# Reading a Nanobody Interface on a Response Regulator Receiver

The target is a response regulator receiver from Verrucomicrobiota, and the binder is a nanobody. Residues are numbered in order along each chain shown.

Target sequence: MNTILLVEDDPACAAMLRTALNTFGHQVVLAPDGKQALRLFDPQSMNVAVVDLMMPEMDGMELIMRLQEREPGVRVIAMTGGGRGKPEAYLRMAERLGAVKSLAKPFPLEALRQAVGECLDA

Starting nanobody sequence: QVQLVESGGGLVQPGGSLRLSCAASRSLSDALLTGWYRQAPGKERESVASHYLIDEIVYADSVKGRFTISRDNAKNTVYLQMNSLKPEDTAVYYCTTFYSSDRRYSWGQGTQVTVSS

Modelled complex:
């Protein structure tokens, strides 16, 4: 049993992704923003974070940096797309931060299943 | 390891201005984040201004319109221009960087800013 930190500020997207991850056999802790994500993050039970990079004011990028500092072993799956006009720049930053995978919205849920499986198997 | 040295703090009256400088021992053009945080006595350290590699800048709501972050990459120096200072701005101000190779925030020693009549 694995607990996934899911960080997504759009409630409809968050609900859909939580349901998908639960169906894949994972428990999910949902945070609507970076501050709540840092409060809820428990490095003893959470090895994978799924983070929306397109949250306002660079909140997703700051979260990844803080998670990496607090727990270098945490694996990050970055989600991009859904509005802002610089997805390539955000992908480059996430890669430099060591994100294991980047998923461009909209993505098939099988892509999420595979990305999470790769983070847990490593 | 990056070394960060802040300067420019001091005592100023309300409504005044200060300019903080931070000299870095390593190229700022490679930093994912260069920024300023502050910590008032008895409070948690809080972000003031952040400059990301992709030229996105984020300010704390309490300083928007009054403070400006800037960088001089040729001098490896980041600045914080603080205008219209208020007593609530009294704190130790810390320069910070985040490099992908380090995957952690690095901090300067801090410089005291005191806004008082």
């Amino acid at each position: 049993m694995n607990t996934i930190l899911l960080v997504e500020d759009d409630p409809a997207c968050a609900a859909m992704l939580r349901t998908a991850l639960n169906t894949f056999g994972h428990q999910v802790v949902l945070a609507p923003d970076g501050k709540q994500a840092l409060r809820l993050f428990d490095p003893q039970s959470m090895n994978v974070a799924v983070v929306d990079l397109m949250m306002p004011e660079m909140d997703g990028m700051e979260l990844i940096m803080r998670l990496q500092e607090r727990e270098p072993g945490v694996r990050v799956i970055a989600m991009t797309g859904g509005g802002r006009g610089k997805p390539e720049a955000y992908l480059r930053m996430a890669e430099r931060l060591g994100a294991v995978k980047s998923l461009a919205k909209p993505f098939p849920l099988e892509a999420l299943r595979q990305a999470v499986g790769e983070c847990l198997d490593a | 390891q990056v070394q960060l040295v802040e300067s420019g703090g001091g005592l100023v009256q309300p409504g005044g201005s200060l300019r903080l400088s931070c000299a870095a021992s390593r190229s700022l053009s490679d930093a994912l984040l260069t920024g300023w945080y502050r910590q008032a006595p008895g409070k948690e350290r809080e972000s003031v201004a952040s400059h990301y590699l992709i030229d996105e800048i984020v300010y704390a709501d309490s300083v928007k319109g009054r403070f400006t972050i800037s960088r001089d990459n040729a001098k490896n120096t980041v600045y914080l221009q603080m205008n219209s200072l208020k007593p609530e701005d009294t704190a130790v101000y810390y320069c910070t960087t985040f490099y992908s190779s380090d995957r952690r925030y690095s901090w300067g020693q801090g410089t005291q800013v005191t806004v008082s009549s």

No laboratory measurements were used: the structures, and every effect on binding described here, are computational predictions.

## CDR2 and CDR3 on the Helices

Two mutations come together: isoleucine 54 to tyrosine in CDR2, and serine 100 to glutamine in CDR3. In the parent sequence, Ile54 packs against the target's Ala89, Tyr90 and Met93, while Ser100 only grazes Arg96. Do two larger, more polar side chains help?

The design ranks lower than the parent sequence, which is kept. Tyr54 and Gln100 each form a hydrogen bond with the target's Arg96, and Tyr52 gains one with Asp59. However, Tyr54 keeps only Met93 of its old packing partners, and Tyr37 loses its hydrogen bond to Arg66. One possible reason is that position 54 has little room for a bulky ring, though the two mutations are not separated.

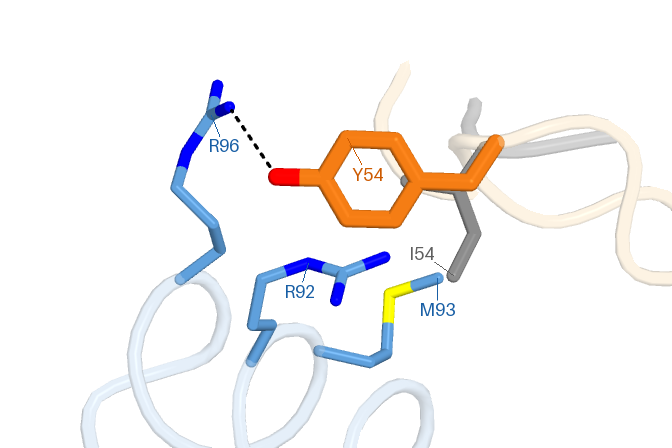
Isoleucine 54 to tyrosine near the target's Arg92, Met93 and Arg96, with the old side chain in gray, the new one in orange and the target residues in blue. Dashes in these pictures mark polar contacts in a single prediction; the discussion ignores those that don't recur across predictions.

Next door in CDR2, leucine 53 rests on the target's Arg96. What happens when leucine 53 mutates to methionine?

Predicted binding is essentially unchanged, and the parent sequence stays. Met53 rests on Arg96 just as leucine did. The likely reason is that the two side chains are alike: both nonpolar, flexible and similar in size.

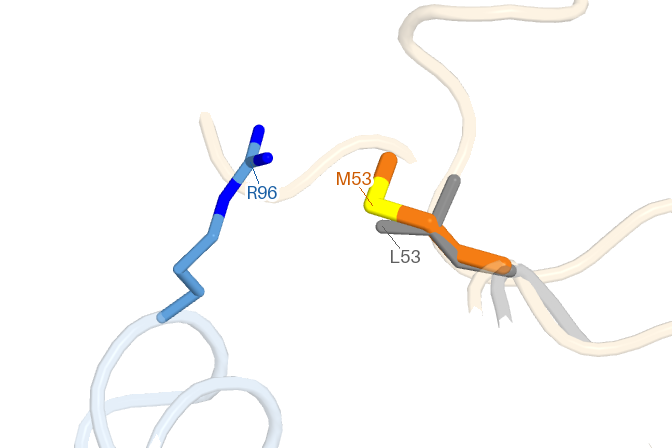
Leucine 53 to methionine beside the target's Arg96.

In CDR3, arginine 103 forms a hydrogen bond with the target's Gln68. Can the opposite charge serve there, with arginine 103 to glutamate?

By the model, this design is much less likely to bind, so the mutation is dropped. The variant cannot be placed reliably on the target, which leaves no new contacts to read. The reversed charge is a plausible cause, since the acidic Glu69 is Gln68's neighbor in the target chain.

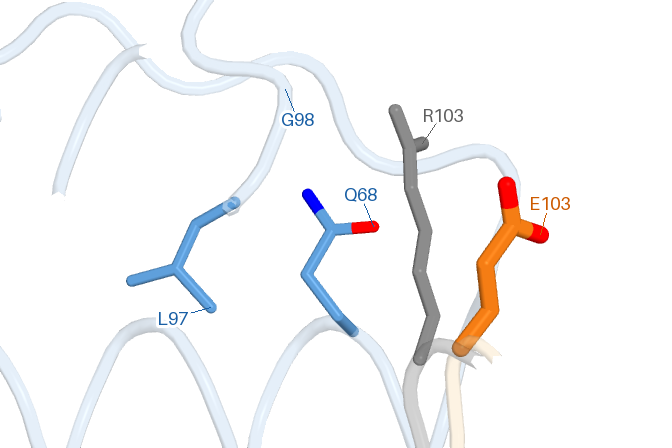
Arginine 103 to glutamate, laid onto the earlier design's pose, with the target's Gln68, Leu97 and Gly98.

The next design pairs glutamate 56 to leucine in CDR2 with phenylalanine 98 to tyrosine in CDR3. Glu56 forms a salt bridge with the target's Lys86 and touches Met58; Phe98 packs on Met65 and Leu97. Is it worth giving up a salt bridge on one side while adding a hydroxyl on the other?

The pair is expected to enhance affinity, and this design becomes the new parent sequence. Leu56 now packs on Ala89 and Tyr90. Tyr98 stays on Met65, and its side chain also hydrogen-bonds to Gln68 and to the backbone of Met65. The whole pose shifts: Tyr52 gains a hydrogen bond to Asp59 and Leu32 moves from Arg96 to Met93, while Tyr37 gives up its hydrogen bond to Arg66. A nonpolar side chain near Ala89 and a polar group near Gln68 both make chemical sense, but the gain belongs to the pair.

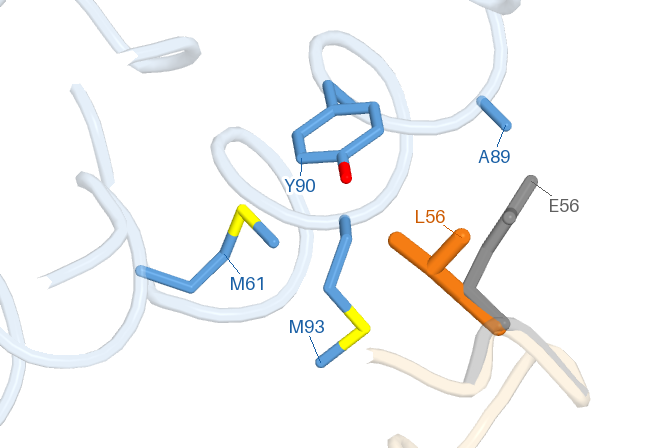
Glutamate 56 to leucine, with the target's Met61, Ala89, Tyr90 and Met93.

## Tyrosine 52 and Its Surroundings

In the new parent sequence, Tyr52 of CDR2 hydrogen-bonds to the target's Asp59 and packs on Met61, Met65 and Met93. Tyr98 holds Met65 and Gln68. How much depends on them, if tyrosine 52 becomes glycine and tyrosine 98 becomes aspartate?

Predicted binding is far weaker, and the parent sequence stands. The model finds no dependable placement. Both aromatic rings are gone, and with them the surface that covered the methionines, which probably matters, though the shares of the two mutations are unknown.

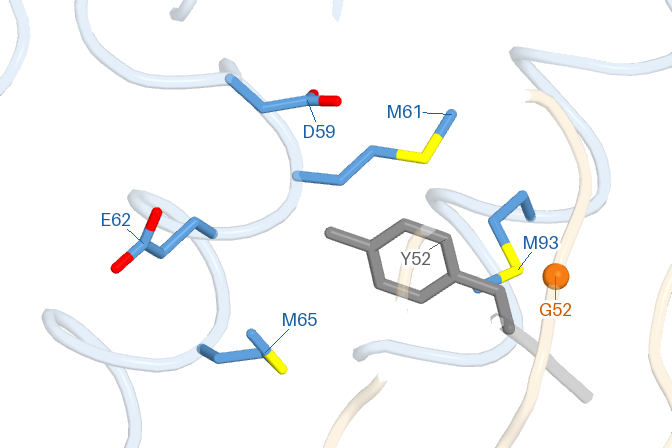
Tyrosine 52 to glycine, with the target's Asp59, Met61, Glu62, Met65 and Met93.

A gentler test changes one residue only: tyrosine 52 to leucine. Is a nonpolar side chain enough among three methionines?

It is not, by the model: the design ranks much lower and is set aside. Again the pose is too uncertain to interpret. Leucine could still touch methionine, but it has no polar group to offer Asp59, and that is the likely weakness.

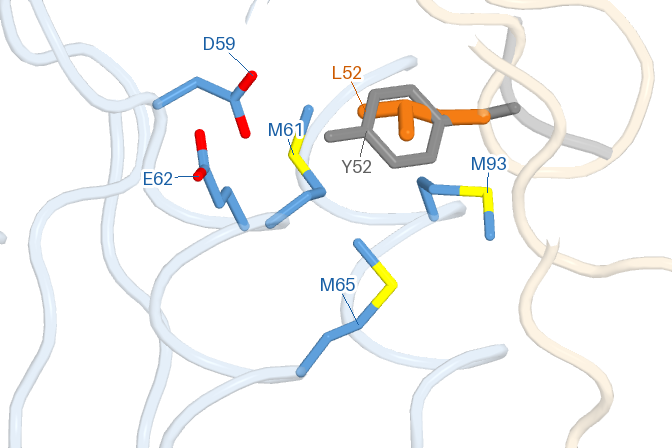
Tyrosine 52 to leucine, laid onto the earlier design's pose, with the target's Asp59, Met61, Glu62, Met65 and Met93.

Now isoleucine 54 goes to phenylalanine and tyrosine 98 to leucine. Ile54 currently packs on the target's Ala89, Arg92 and Met93, and Tyr98 keeps its hydrogen bonds to Gln68 and the Met65 backbone. Does moving the aromatic ring from CDR3 to CDR2 pay?

The combination is expected to reduce affinity greatly, so neither mutation is carried forward. No trustworthy arrangement emerges. Leucine 98 cannot make the side-chain hydrogen bonds that tyrosine made, and a bulky ring at 54 may fit poorly; either could be responsible.

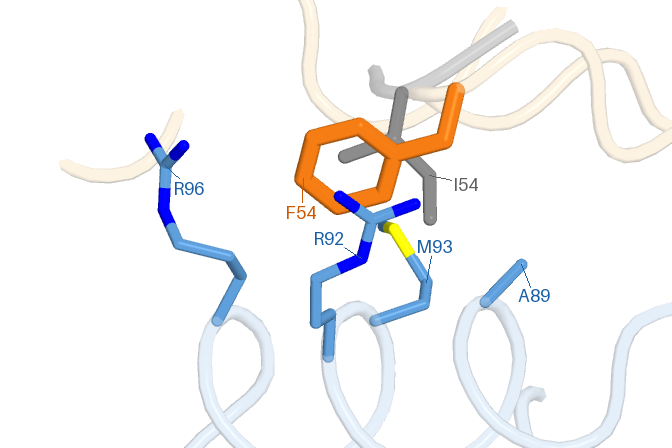
Isoleucine 54 to phenylalanine, near the target's Ala89, Arg92, Met93 and Arg96.

Leucine 33 in CDR1 packs on the target's Met65, close to where Tyr52 sits. What if leucine 33 becomes phenylalanine while tyrosine 52 becomes histidine, a smaller ring that can still hydrogen-bond?

This design, too, is much less likely to bind, by the model, and the parent sequence remains. The predicted placement is not reliable. Histidine is smaller and more polar than tyrosine, so it probably covers the methionines less well, but the larger residue at 33 may also contribute.

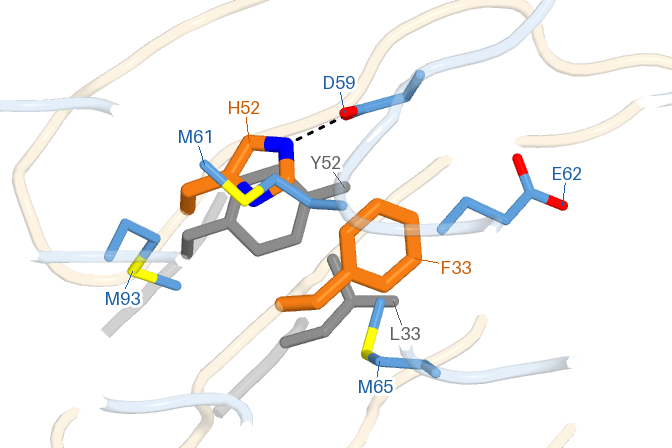
Tyrosine 52 to histidine and leucine 33 to phenylalanine, with the target's Asp59, Met61, Glu62, Met65 and Met93.

The closest relative of tyrosine is phenylalanine, which lacks only the hydroxyl. With tyrosine 52 to phenylalanine as the sole mutation, can the ring do the job alone?

The modelled interaction becomes far weaker, and the mutation is rejected. The model cannot position the variant with confidence. Since only the hydroxyl is removed, the result suggests that the hydrogen bond to Asp59 matters as well as the packing.

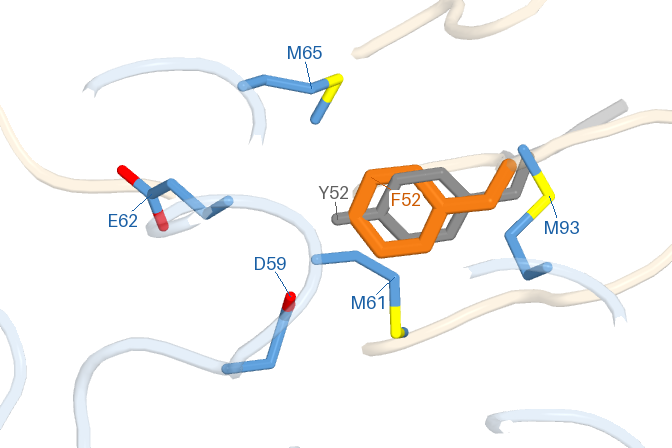
Tyrosine 52 to phenylalanine, laid onto the earlier design's pose, with the target's Asp59, Met61, Glu62, Met65 and Met93.

## The CDR1 Leucines

Leu32 packs on the target's Met93 and Leu97, and Leu33 on Met65. Leucine 32 to phenylalanine and leucine 33 to isoleucine keep both positions nonpolar. Is that sufficient?

Predicted binding drops sharply, and the two leucines are retained. There is no well-defined pose to compare. Polarity hardly changes, so size and shape are the likelier issue, but nothing shows which mutation is at fault.

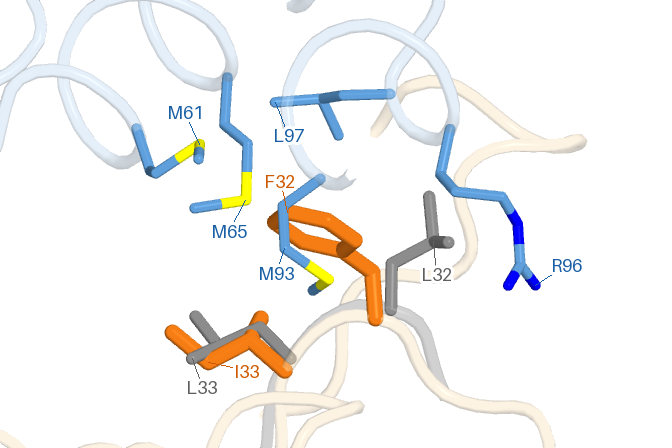
Leucine 32 to phenylalanine and leucine 33 to isoleucine, with the target's Met61, Met65, Met93, Arg96 and Leu97.

## CDR2 and CDR3 Revisited

In the current parent sequence, Leu53 packs on the target's Met93. Does its isomer do anything different, with leucine 53 to isoleucine?

This design ranks higher and becomes the parent sequence. Ile53 packs on Met93 and also on Arg96. In CDR3, Arg103 now packs on Gln68 and Tyr105 on Glu69. The wider nonpolar contact may explain the gain.

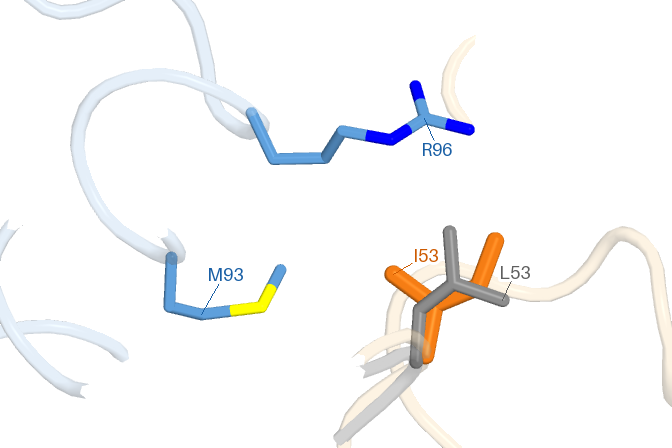
Leucine 53 to isoleucine, with the target's Met93 and Arg96.

Isoleucine 54 to threonine is then joined by tyrosine 105 to phenylalanine. Ile54 touches the target's Ala89, Arg92 and Met93; Tyr105 packs on Met65, Arg66 and Glu69, and its backbone hydrogen-bonds to Glu69. Can the interface spare a nonpolar side chain and a hydroxyl?

Apparently so: the modelled interaction gets stronger, and both mutations are carried forward. Yet Thr54 keeps only Met93, and Phe105 keeps Met65 and Arg66 but no longer packs on Glu69. The backbone hydrogen bond to Glu69 survives, and Val58 now reaches Tyr90. These contacts do not clearly explain the gain; a smaller residue at 54 may simply fit more easily.

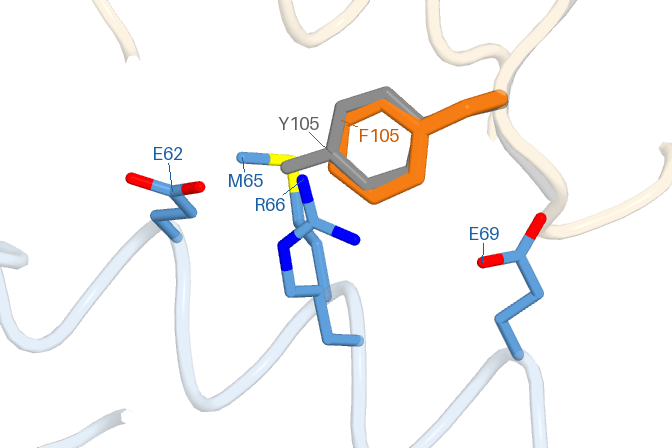
Tyrosine 105 to phenylalanine, with the target's Glu62, Met65, Arg66 and Glu69.

Tyr52 still holds Asp59 and the three methionines, and Leu56 still packs on Ala89 and Tyr90. What follows from tyrosine 52 to alanine with leucine 56 to tryptophan, one side chain shrinking as the other grows?

The design ranks far below the parent sequence, which is unchanged. Its placement is too doubtful to describe. Alanine offers neither the ring nor the hydroxyl of tyrosine, a likely loss; the effect of tryptophan cannot be judged separately.

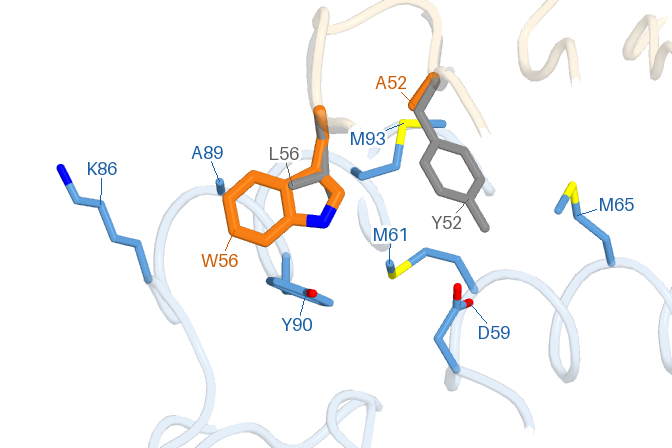
Leucine 56 to tryptophan and tyrosine 52 to alanine, laid onto the earlier design's pose, with the target's Asp59, Met61, Met65, Lys86, Ala89, Tyr90 and Met93.

At the end of CDR2, Val58 packs on the target's Tyr90. Does a slightly larger version of the same side chain, valine 58 to isoleucine, add anything?

Affinity is expected to stay about the same, so valine is kept. Ile58 packs on Tyr90 as before, and Leu56 picks up Met93. The two residues are both nonpolar and close in size, which fits the small effect.

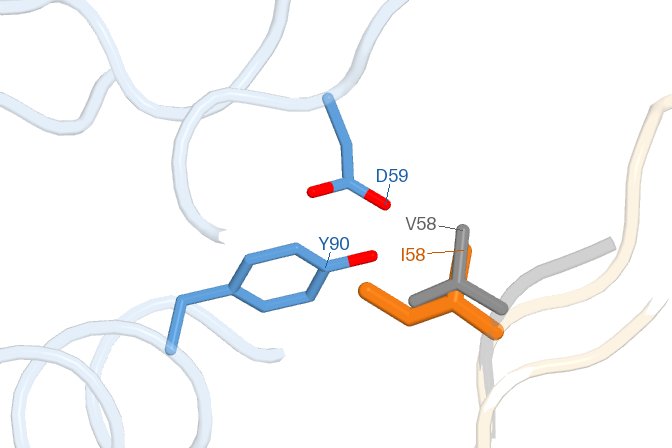
Valine 58 to isoleucine, with the target's Asp59 and Tyr90.

CDR3 now presents two aromatic residues: Tyr98, on Met65 and Gln68, and Phe105, on Met65 and Arg66. If tyrosine 98 and phenylalanine 105 both become isoleucine, does nonpolar character suffice?

Binding is predicted to be much weaker, and the parent sequence holds. No reliable pose is available. Isoleucine lacks an aromatic ring at both positions and tyrosine's hydroxyl at 98, a reasonable explanation that still leaves the two mutations entangled.

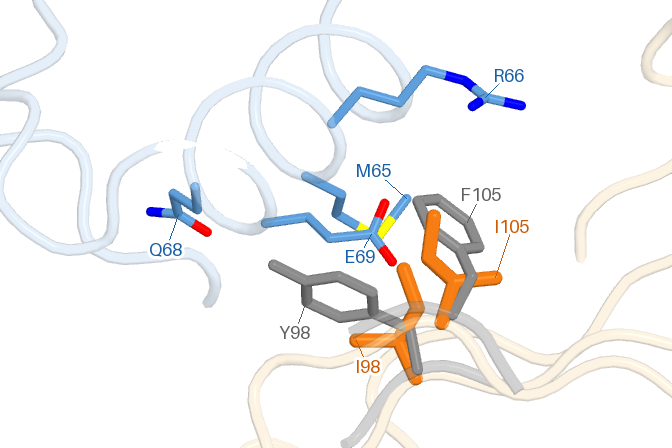
Phenylalanine 105 to isoleucine and tyrosine 98 to isoleucine, laid onto the earlier design's pose, with the target's Met65, Arg66, Gln68 and Glu69.

Ile53 lies on the target's Met93 and Arg96. Isoleucine 53 to glutamate places a negative charge near that arginine, while tyrosine 98 to leucine removes the hydroxyl that serves Gln68 and the Met65 backbone. Does the new charge compensate?

The model says no: the design is much less likely to bind and is discarded. The variant has no firm position, so a salt bridge with Arg96 cannot be claimed. Losing Tyr98's hydrogen bonds is one probable cost, and a charged group against Met93 may be another.

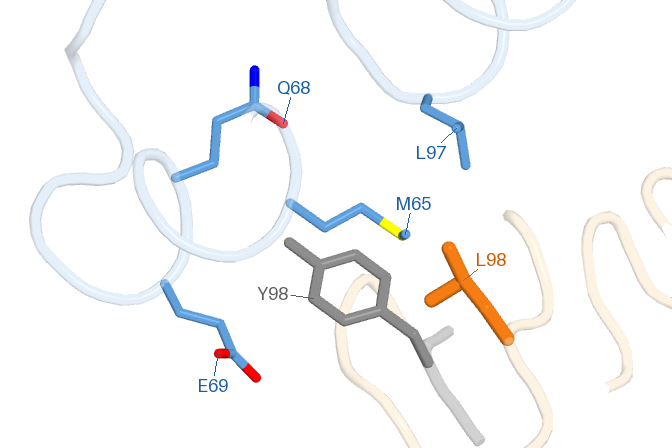
Tyrosine 98 to leucine, with the target's Met65, Gln68, Glu69 and Leu97.

Finally, tyrosine 52 to isoleucine meets leucine 56 to valine. Tyr52 has its usual partners, Asp59, Met61, Met65 and Met93; Leu56 has Ala89 and Tyr90. Can two branched nonpolar residues replace them?

The pair is expected to reduce affinity greatly, and the parent sequence stays. Here the contacts can be read. Ile52 touches only Met61, and Val56 touches Met93 instead of Ala89 and Tyr90. Leu33 gains Glu62, but Leu32 and Thr54 lose Met93, and Val58 loses Tyr90. Isoleucine's lack of a polar group for Asp59 is a likely part of the problem.

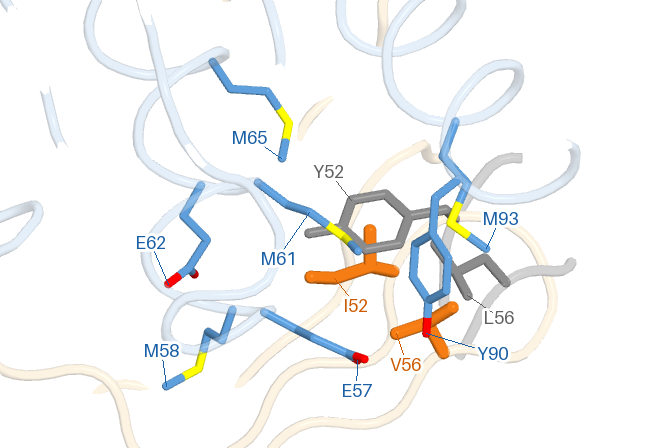
Tyrosine 52 to isoleucine and leucine 56 to valine, with the target's Glu57, Met58, Met61, Glu62, Met65, Tyr90 and Met93.

## The Complete Interface

The best design is therefore the one that gained threonine 54 and phenylalanine 105, on top of isoleucine 53, leucine 56 and tyrosine 98. It ranks far above the starting nanobody, by the model.

Final nanobody sequence: QVQLVESGGGLVQPGGSLRLSCAASRSLSDALLTGWYRQAPGKERESVASHYITDLIVYADSVKGRFTISRDNAKNTVYLQMNSLKPEDTAVYYCTTYYSSDRRFSWGQGTQVTVSS

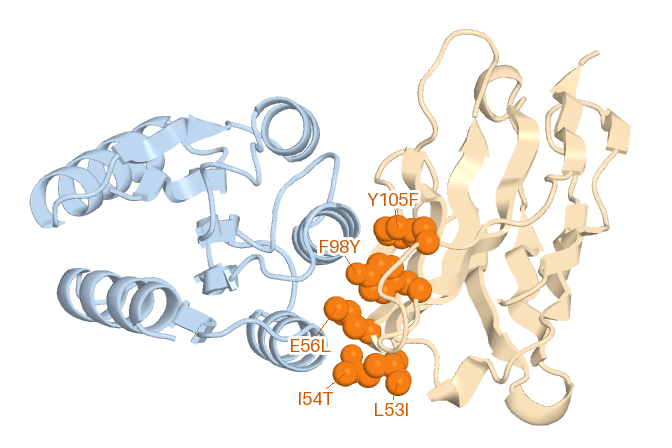
The whole final complex, with the target in pale blue, the binder in pale orange and the side chains that differ from the start as orange spheres.

## What This Target Wants from a Binder

The predictions favor a nonpolar surface over the target's methionines, with a few well-placed polar groups. Position 52 is the clearest case: keep tyrosine, because leucine and phenylalanine each fail alone, and every other replacement fails in company. Position 98 also favors tyrosine, for its ring and its hydrogen bonds, although its replacements were never tested alone.

Position 103 favors arginine; avoid a negative charge there. Position 53 suits a nonpolar side chain, with isoleucine ahead of leucine, and position 58 accepts valine or isoleucine equally. Position 56 appears to favor leucine, facing Ala89 and Tyr90, while position 54 seems to prefer a small residue such as threonine to a bulky ring. Position 105 probably needs an aromatic residue, and leucines 32 and 33 are best left alone. The advice for these last five positions rests on paired mutations, so it is more tentative.